A phenylalanine on a loop, just beyond a helix bearing two tryptophans, marks this binding site on a GFA family protein from Roseobacteraceae. The design facing it is a minibinder of 66 residues. Every structure here, like every gain or loss, is a computational estimate rather than a measurement.

Target sequence: MRFTCRCGDCILVAEGAPIIAADCCCKSCRTAAARMEALEAAPRVTDVHGATPFVACRKDRVRLLAGEENLAQMWLKDGASTRRVIATCCNTPMFLEFEKGHWLSLYKDRLPEADQPPAALRTMTKDLDDPSALPDDVPNAKSHTVGFMWRLLTAWARMGFKAPRNDWGRRPLPSEAA

Starting binder: DFEEFFDTDDDEENALIFLAMAKRLAKIYRRDNGMSNEEIIEQVIDFAEEFYDVSEEEARELLERI

Predicted starting complex, target first:
Amino acid sequence: MRFTCRCGDCILVAEGAPIIAADCCCKSCRTAAARMEALEAAPRVTDVHGATPFVACRKDRVRLLAGEENLAQMWLKDGASTRRVIATCCNTPMFLEFEKGHWLSLYKDRLPEADQPPAALRTMTKDLDDPSALPDDVPNAKSHTVGFMWRLLTAWARMGFKAPRNDWGRRPLPSEAA
Amino acid sequence: DFEEFFDTDDDEENALIFLAMAKRLAKIYRRDNGMSNEEIIEQVIDFAEEFYDVSEEEARELLERI
Repeated sequence: MRFTCRCGDCILVAEGAPIIAADCCCKSCRTAAARMEALEAAPRVTDVHGATPFVACRKDRVRLLAGEENLAQMWLKDGASTRRVIATCCNTPMFLEFEKGHWLSLYKDRLPEADQPPAALRTMTKDLDDPSALPDDVPNAKSHTVGFMWRLLTAWARMGFKAPRNDWGRRPLPSEAA
Repeated sequence: DFEEFFDTDDDEENALIFLAMAKRLAKIYRRDNGMSNEEIIEQVIDFAEEFYDVSEEEARELLERI
């Protein structure tokens, strides 16, 4: 799977099957999306339902082919456990990382539409203003389900219970004052 | 598969189920990998904190009860 920023200068390749594709409705993802979408000419990352589509891939199966110099990180607050990495060349969100986790959550819109895996579920729907308005096309989970967490746990076990460090985009996002 | 989209309305119960799964999985795979129990326990606690609305102290207490 080839994830590209909007201008094509930043390229991530994920090999093999993803751990899971999921659409996240949590407050943190919605807050992050609003901030990133406010950047100059930034693409949208939320769908019409307020969910953010992600593809979770093992960190040891994601390679950076190009554009590391354009990557910068954003934290929602001091001491946060997750960061978002943006391609500053075109203000394109590339991935979300839980620092201590063994996976990257790649923004699904960075794949060509034909290559996008279908969402297995929506998560954290309790954080939406009106969860009852969601369609019944995929399971709508209030929180993180047993099946979702089982897929993360089994991937971790197959990696020998390791969580590799990811060093990409370890510089602050320069244009916060837009 | 676990019924892959099952959850409850209680974050503490969800965390307990998650911790029980992680503990069983670690026993199976740890024998083959040689990782310390302490390293696995700390990571499992970090997952519980991240994905469920539980504190580190609550997660440790739940894990000891299993």

Residues numbered up to 66 below belong to the binder, and all higher numbers to the target. Each round is compared with the baseline, the best design so far.

## Round 1

Is binding diminished in the Y29W+I40L variant? Yes, it is predicted to be. In the baseline, Tyr29 on the binder's first helix and Ile40 on its second both meet the target's loop phenylalanine, Phe161, and Tyr29 also touches Ala157. Reshaping both may spoil that fit, but the variant cannot be placed reliably on the target.

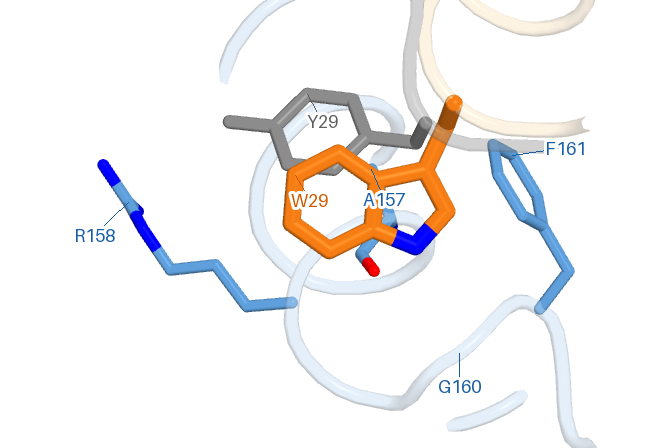
Y29W near target Ala157, Arg158, Gly160 and Phe161, with the old side chain gray, the new one orange and target residues blue. These views use one predicted model apiece and draw its polar contacts as dashes; some don't hold up in repeat predictions, and the text doesn't count them.

## Round 2

How is binding affected by F6M+L25V+Q43R+E50I? Positively, in the prediction, and this becomes the baseline. On the second helix, Arg43 keeps glutamine's contact with Trp156 and hydrogen bond to the Lys100 backbone, and now also lies against Lys100. Ile50 gives up a hydrogen bond to Ser81 but offers Phe98 a nonpolar partner.

On the first helix, Val25 keeps Leu153 and trades Thr154 and Ala157 for Trp150. Loop residue Met6 still touches Val146, though their backbone hydrogen bond is gone. Better hydrophobic matching may outweigh the lost bonds, but no single replacement can be credited.

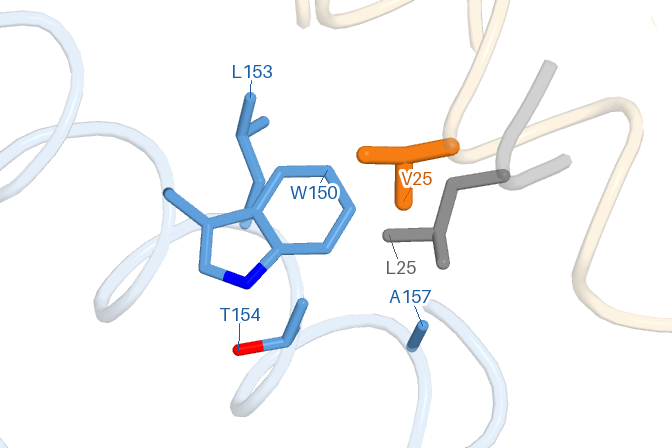
L25V beside target Trp150, Leu153, Thr154 and Ala157.

## Round 3

Would M6I+Y29R+N33R+I50D hurt the binder's grip? Yes, predicted binding weakens greatly, and no dependable bound arrangement emerges. Charges replace Tyr29 beside Phe161, Asn33 beside Gly160 and Ile50 beside Phe98, while Met6 beside Val146 becomes branched. Burying charge against nonpolar surfaces is costly, which may explain the loss.

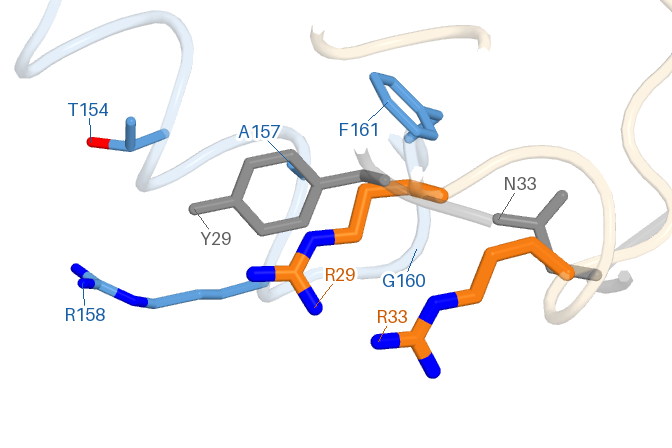
Y29R+N33R near target Ala157, Arg158, Gly160 and Phe161.

## Round 4

Is binding diminished by E3L+D7W+D9W+Y52W? Yes, sharply, according to the prediction. In the baseline's opening loop, Glu3 touches Val146, Asp7 hydrogen-bonds to the backbone of Lys142 and Ser143, and Asp9 forms a salt bridge with Lys142. Tyr52 bonds to the His144 backbone from the second helix. Three bulky tryptophans probably disrupt this polar network, although the variant's position is uncertain.

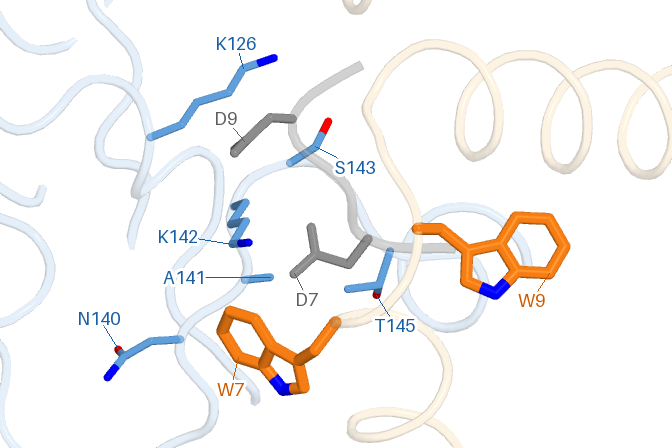
D7W+D9W laid onto the earlier pose, near target Lys126, Lys142, Ser143 and Thr145.

## Round 5

How does D9E+M35K+F47Y+Y52I affect binding? Negatively, as modelled, and the binder shifts. Glu9 loses the Lys142 salt bridge despite keeping its charge, Lys35 leaves Phe161, and Ile52 lets go of His144. Phe47 nestles among Phe98, His102, Trp103, Leu153 and Trp156, whereas Tyr47 keeps only Trp156 of these and bonds to the Lys100 backbone. Any of these losses could contribute.

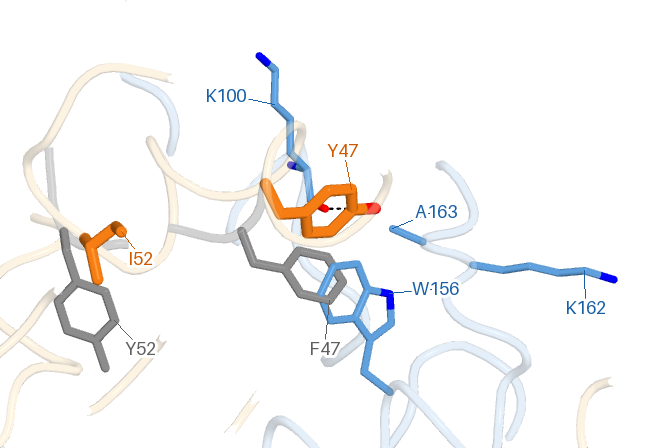
F47Y+Y52I with the old binder laid onto the new pose, near target Lys100, Trp156, Lys162 and Ala163.

## Round 6

Would N33L loosen the binder's hold? Yes, it is expected to. Loop residue Asn33 touches Gly160, and leucine reaches Phe161 too, but elsewhere Phe51 loses its backbone hydrogen bond to His144. The extra nonpolar contact apparently does not pay, perhaps because asparagine better suits the loop's shape.

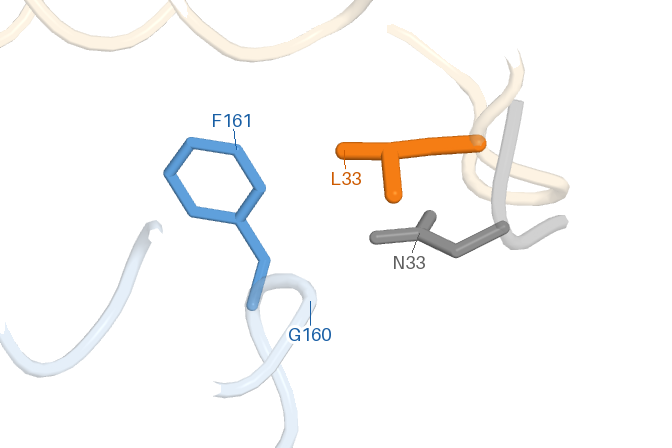
N33L beside target Gly160 and Phe161.

## Round 7

Is binding diminished in the M21L+R43K+V44D+Y52K variant? Yes, the computed drop is large, with no trustworthy placement on the target. In the baseline, Met21 on the first helix spans Val146, Met149, Trp150 and Leu153, Arg43 and Val44 lean on Trp156, and Tyr52 holds His144. Putting aspartate against the tryptophan is one plausible cause among the four replacements.

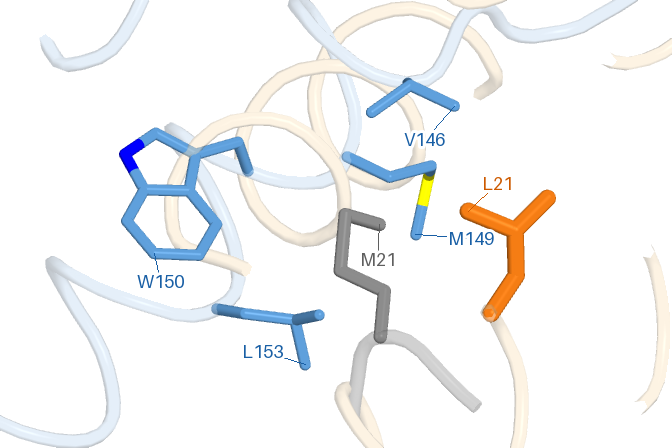
M21L laid onto the earlier pose, among target Val146, Met149, Trp150 and Leu153.

## Round 8

How is binding affected by A26I? Positively, by prediction, and the replacement joins the baseline. Ala26 on the first helix only grazes Phe161, while isoleucine rests against it, and Met35 gains contact with Lys162. The larger hydrophobic side chain probably fills spare room beside the ring.

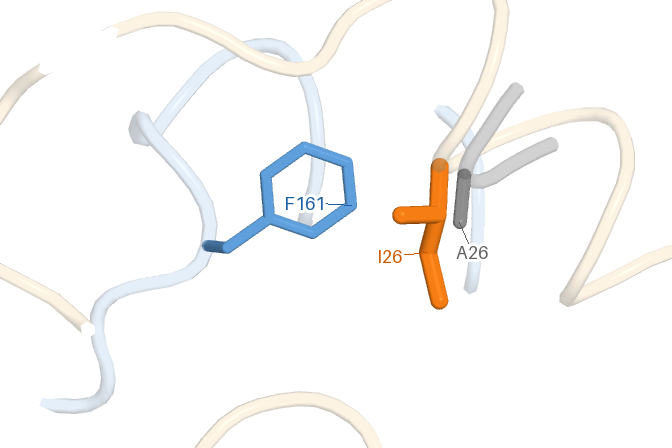
A26I beside target Phe161.

## Round 9

Would N37D+I40M hurt the binder's grip? No, it is predicted to improve it, and both replacements are carried forward. Position 37 on the second helix has no lasting target contact before or after. Ile40 touches Trp156 and Phe161, but Met40 keeps only Phe161. Meanwhile Ile26 gains contact with Trp156, Asn33 with Gly160, and Asp46 with Phe98. Flexible methionine may let its neighbors settle, though an indirect effect of Asp37 is also possible.

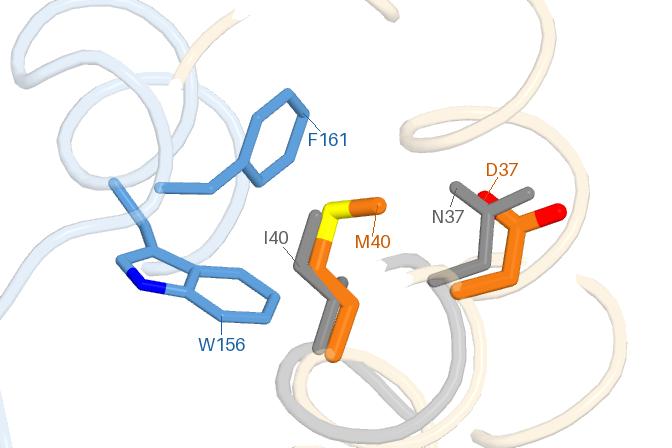
N37D+I40M with target Trp156 and Phe161.

## Round 10

Is binding diminished by E4D+T8S+N33I+F47Q? Yes, heavily, in the prediction. In the opening loop, Asp4 loses glutamate's contacts with Thr145 and Gly147, while position 8 stays peripheral. Ile33 reaches Phe161 but forfeits the hydrogen bonds that Asn33 now makes to Gly160 and Lys162. Gln47 exchanges phenylalanine's broad packing for a hydrogen bond to His102. The damage is probably shared.

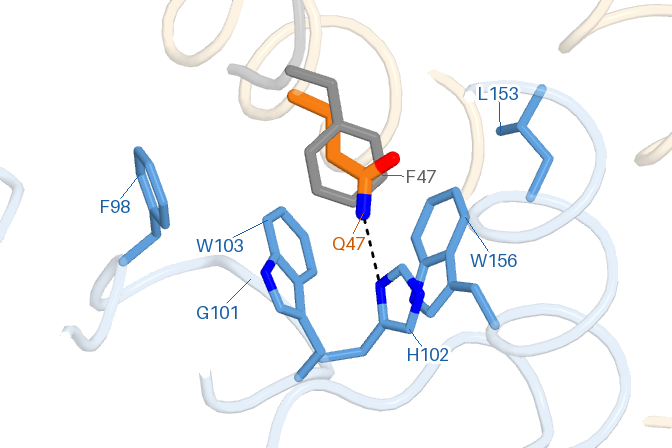
F47Q among target Phe98, His102, Trp103, Leu153 and Trp156.

## Round 11

How does F47Q alone affect binding? Negatively, as computed. Of phenylalanine's partners, glutamine retains only Trp103, and the binder's Ile26, Arg43 and Asp46 also lose contacts. This largely aromatic pocket seems to prefer a nonpolar ring, consistent with the earlier tyrosine variant. The drop is smaller than in round 10, suggesting that the other replacements there add harm.

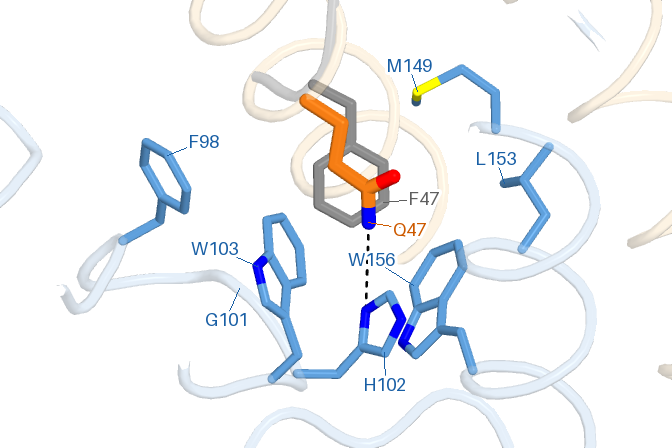
F47Q with target Phe98, His102, Trp103, Met149, Leu153 and Trp156.

## Round 12

Would N14Q weaken the binder's hold? Yes, and the predicted loss is large. Asn14 on the first helix only brushes Ser143, whereas glutamine hydrogen-bonds to it. However, Asp7 loses its bond to the Ser143 backbone, Phe51 its bond to His144, and Asp46 its contact with Phe98. The longer side chain may win its bond by displacing the surrounding network.

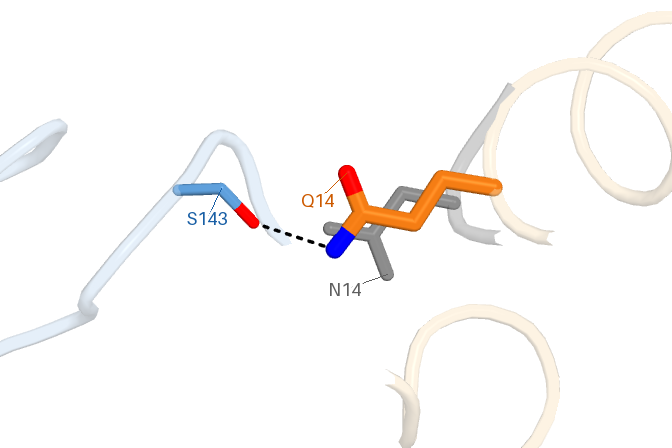
N14Q beside target Ser143.

## Round 13

Is binding diminished by N33L on the present baseline? Yes, this time severely, as modelled. Leucine again adds Phe161, but the hydrogen bonds to Gly160 and Lys162 disappear, as do the contacts of Ile26 with Trp156 and Asp46 with Phe98. Asn33 makes more interactions here than in round 6, which may explain the steeper cost.

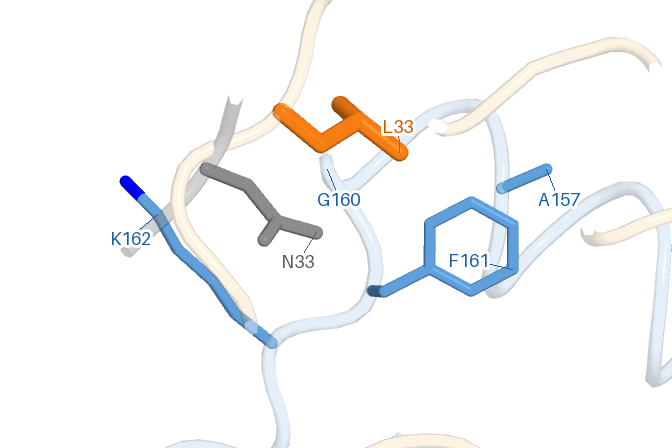
N33L near target Ala157, Gly160, Phe161 and Lys162.

## Round 14

How is binding affected by N14D+F18R+Y29I+R30A? Very negatively, in the prediction, leaving no reliable complex to inspect. Baseline Phe18 covers Met149 and Leu153 from the first helix, and Tyr29 covers Ala157 and Phe161. Asn14 and Arg30 merely skim Ser143 and Phe161, respectively. Losing both rings and bringing charge to a hydrophobic patch are likely causes, though position 14 is also sensitive.

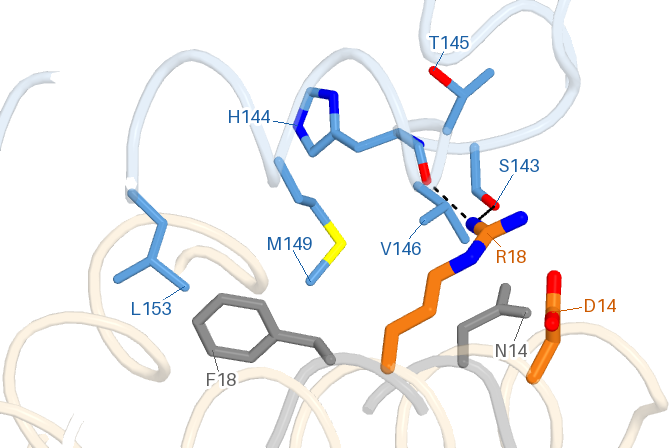
N14D+F18R near target Ser143, His144, Val146, Met149 and Leu153.

## Round 15

Would E4R+F5W+V25R+M35Y hurt the binder's grip? Yes, much weaker binding is predicted, and the variant's contacts are unresolved. In the baseline, Glu4 meets Thr145 and Gly147, Phe5 touches Pro139, and Met35 touches Phe161. Val25 sits among Trp150, Leu153 and Phe161, where a long, charged arginine seems especially ill suited, though its effect is not isolated.

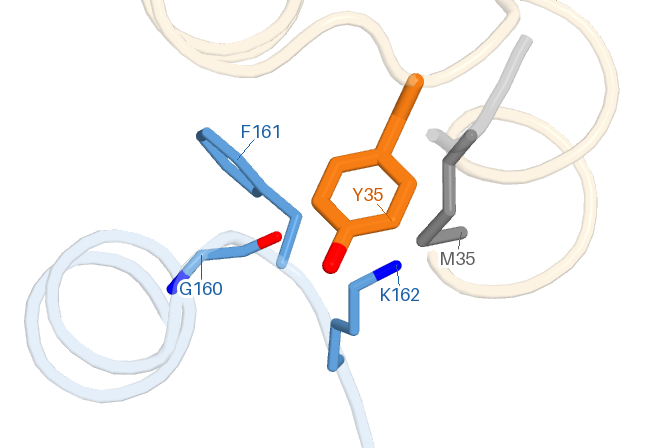
M35Y laid onto the earlier pose, beside target Gly160, Phe161 and Lys162.

## The resulting design

The best design is the round 9 baseline, carrying F6M+L25V+A26I+N37D+I40M+Q43R+E50I. It is predicted to bind far better than the start, with a confidently modelled interface.

Its sequence: DFEEFMDTDDDEENALIFLAMAKRVIKIYRRDNGMSDEEMIERVIDFAEIFYDVSEEEARELLERI

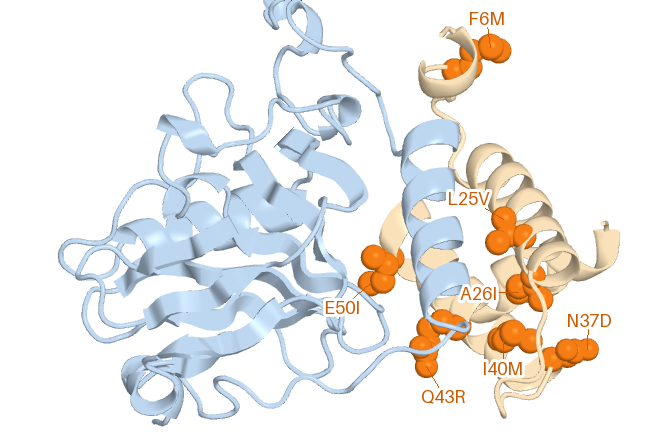
The whole final complex, with the target pale blue, the binder pale orange and side chains that differ from the start as orange spheres.

What does this target want from a binder? The predictions favor a broad hydrophobic face. The binder's Phe18, Met21 and Val25 cover the target helix around Met149, Trp150 and Leu153, while Ile26, Tyr29, Met35 and Met40 surround Phe161. Phe47 fills the aromatic pocket, supported by Val44, Ile50 and Phe51. Single replacements give the clearest support for isoleucine at 26, phenylalanine at 47 and asparagine at 14 and 33.

Around that face, the predictions favor well-placed polar groups: acidic Asp9, Asp11 and Asp46 opposite the target's Lys142, Lys126 and Lys100, and Asp7, Asn33, Arg43 and Tyr52 bonding to its backbone. They disfavor charge within the hydrophobic face, bulky rings in place of the loop aspartates, and new contacts that come at the expense of established ones, as with glutamine at 14 or leucine at 33.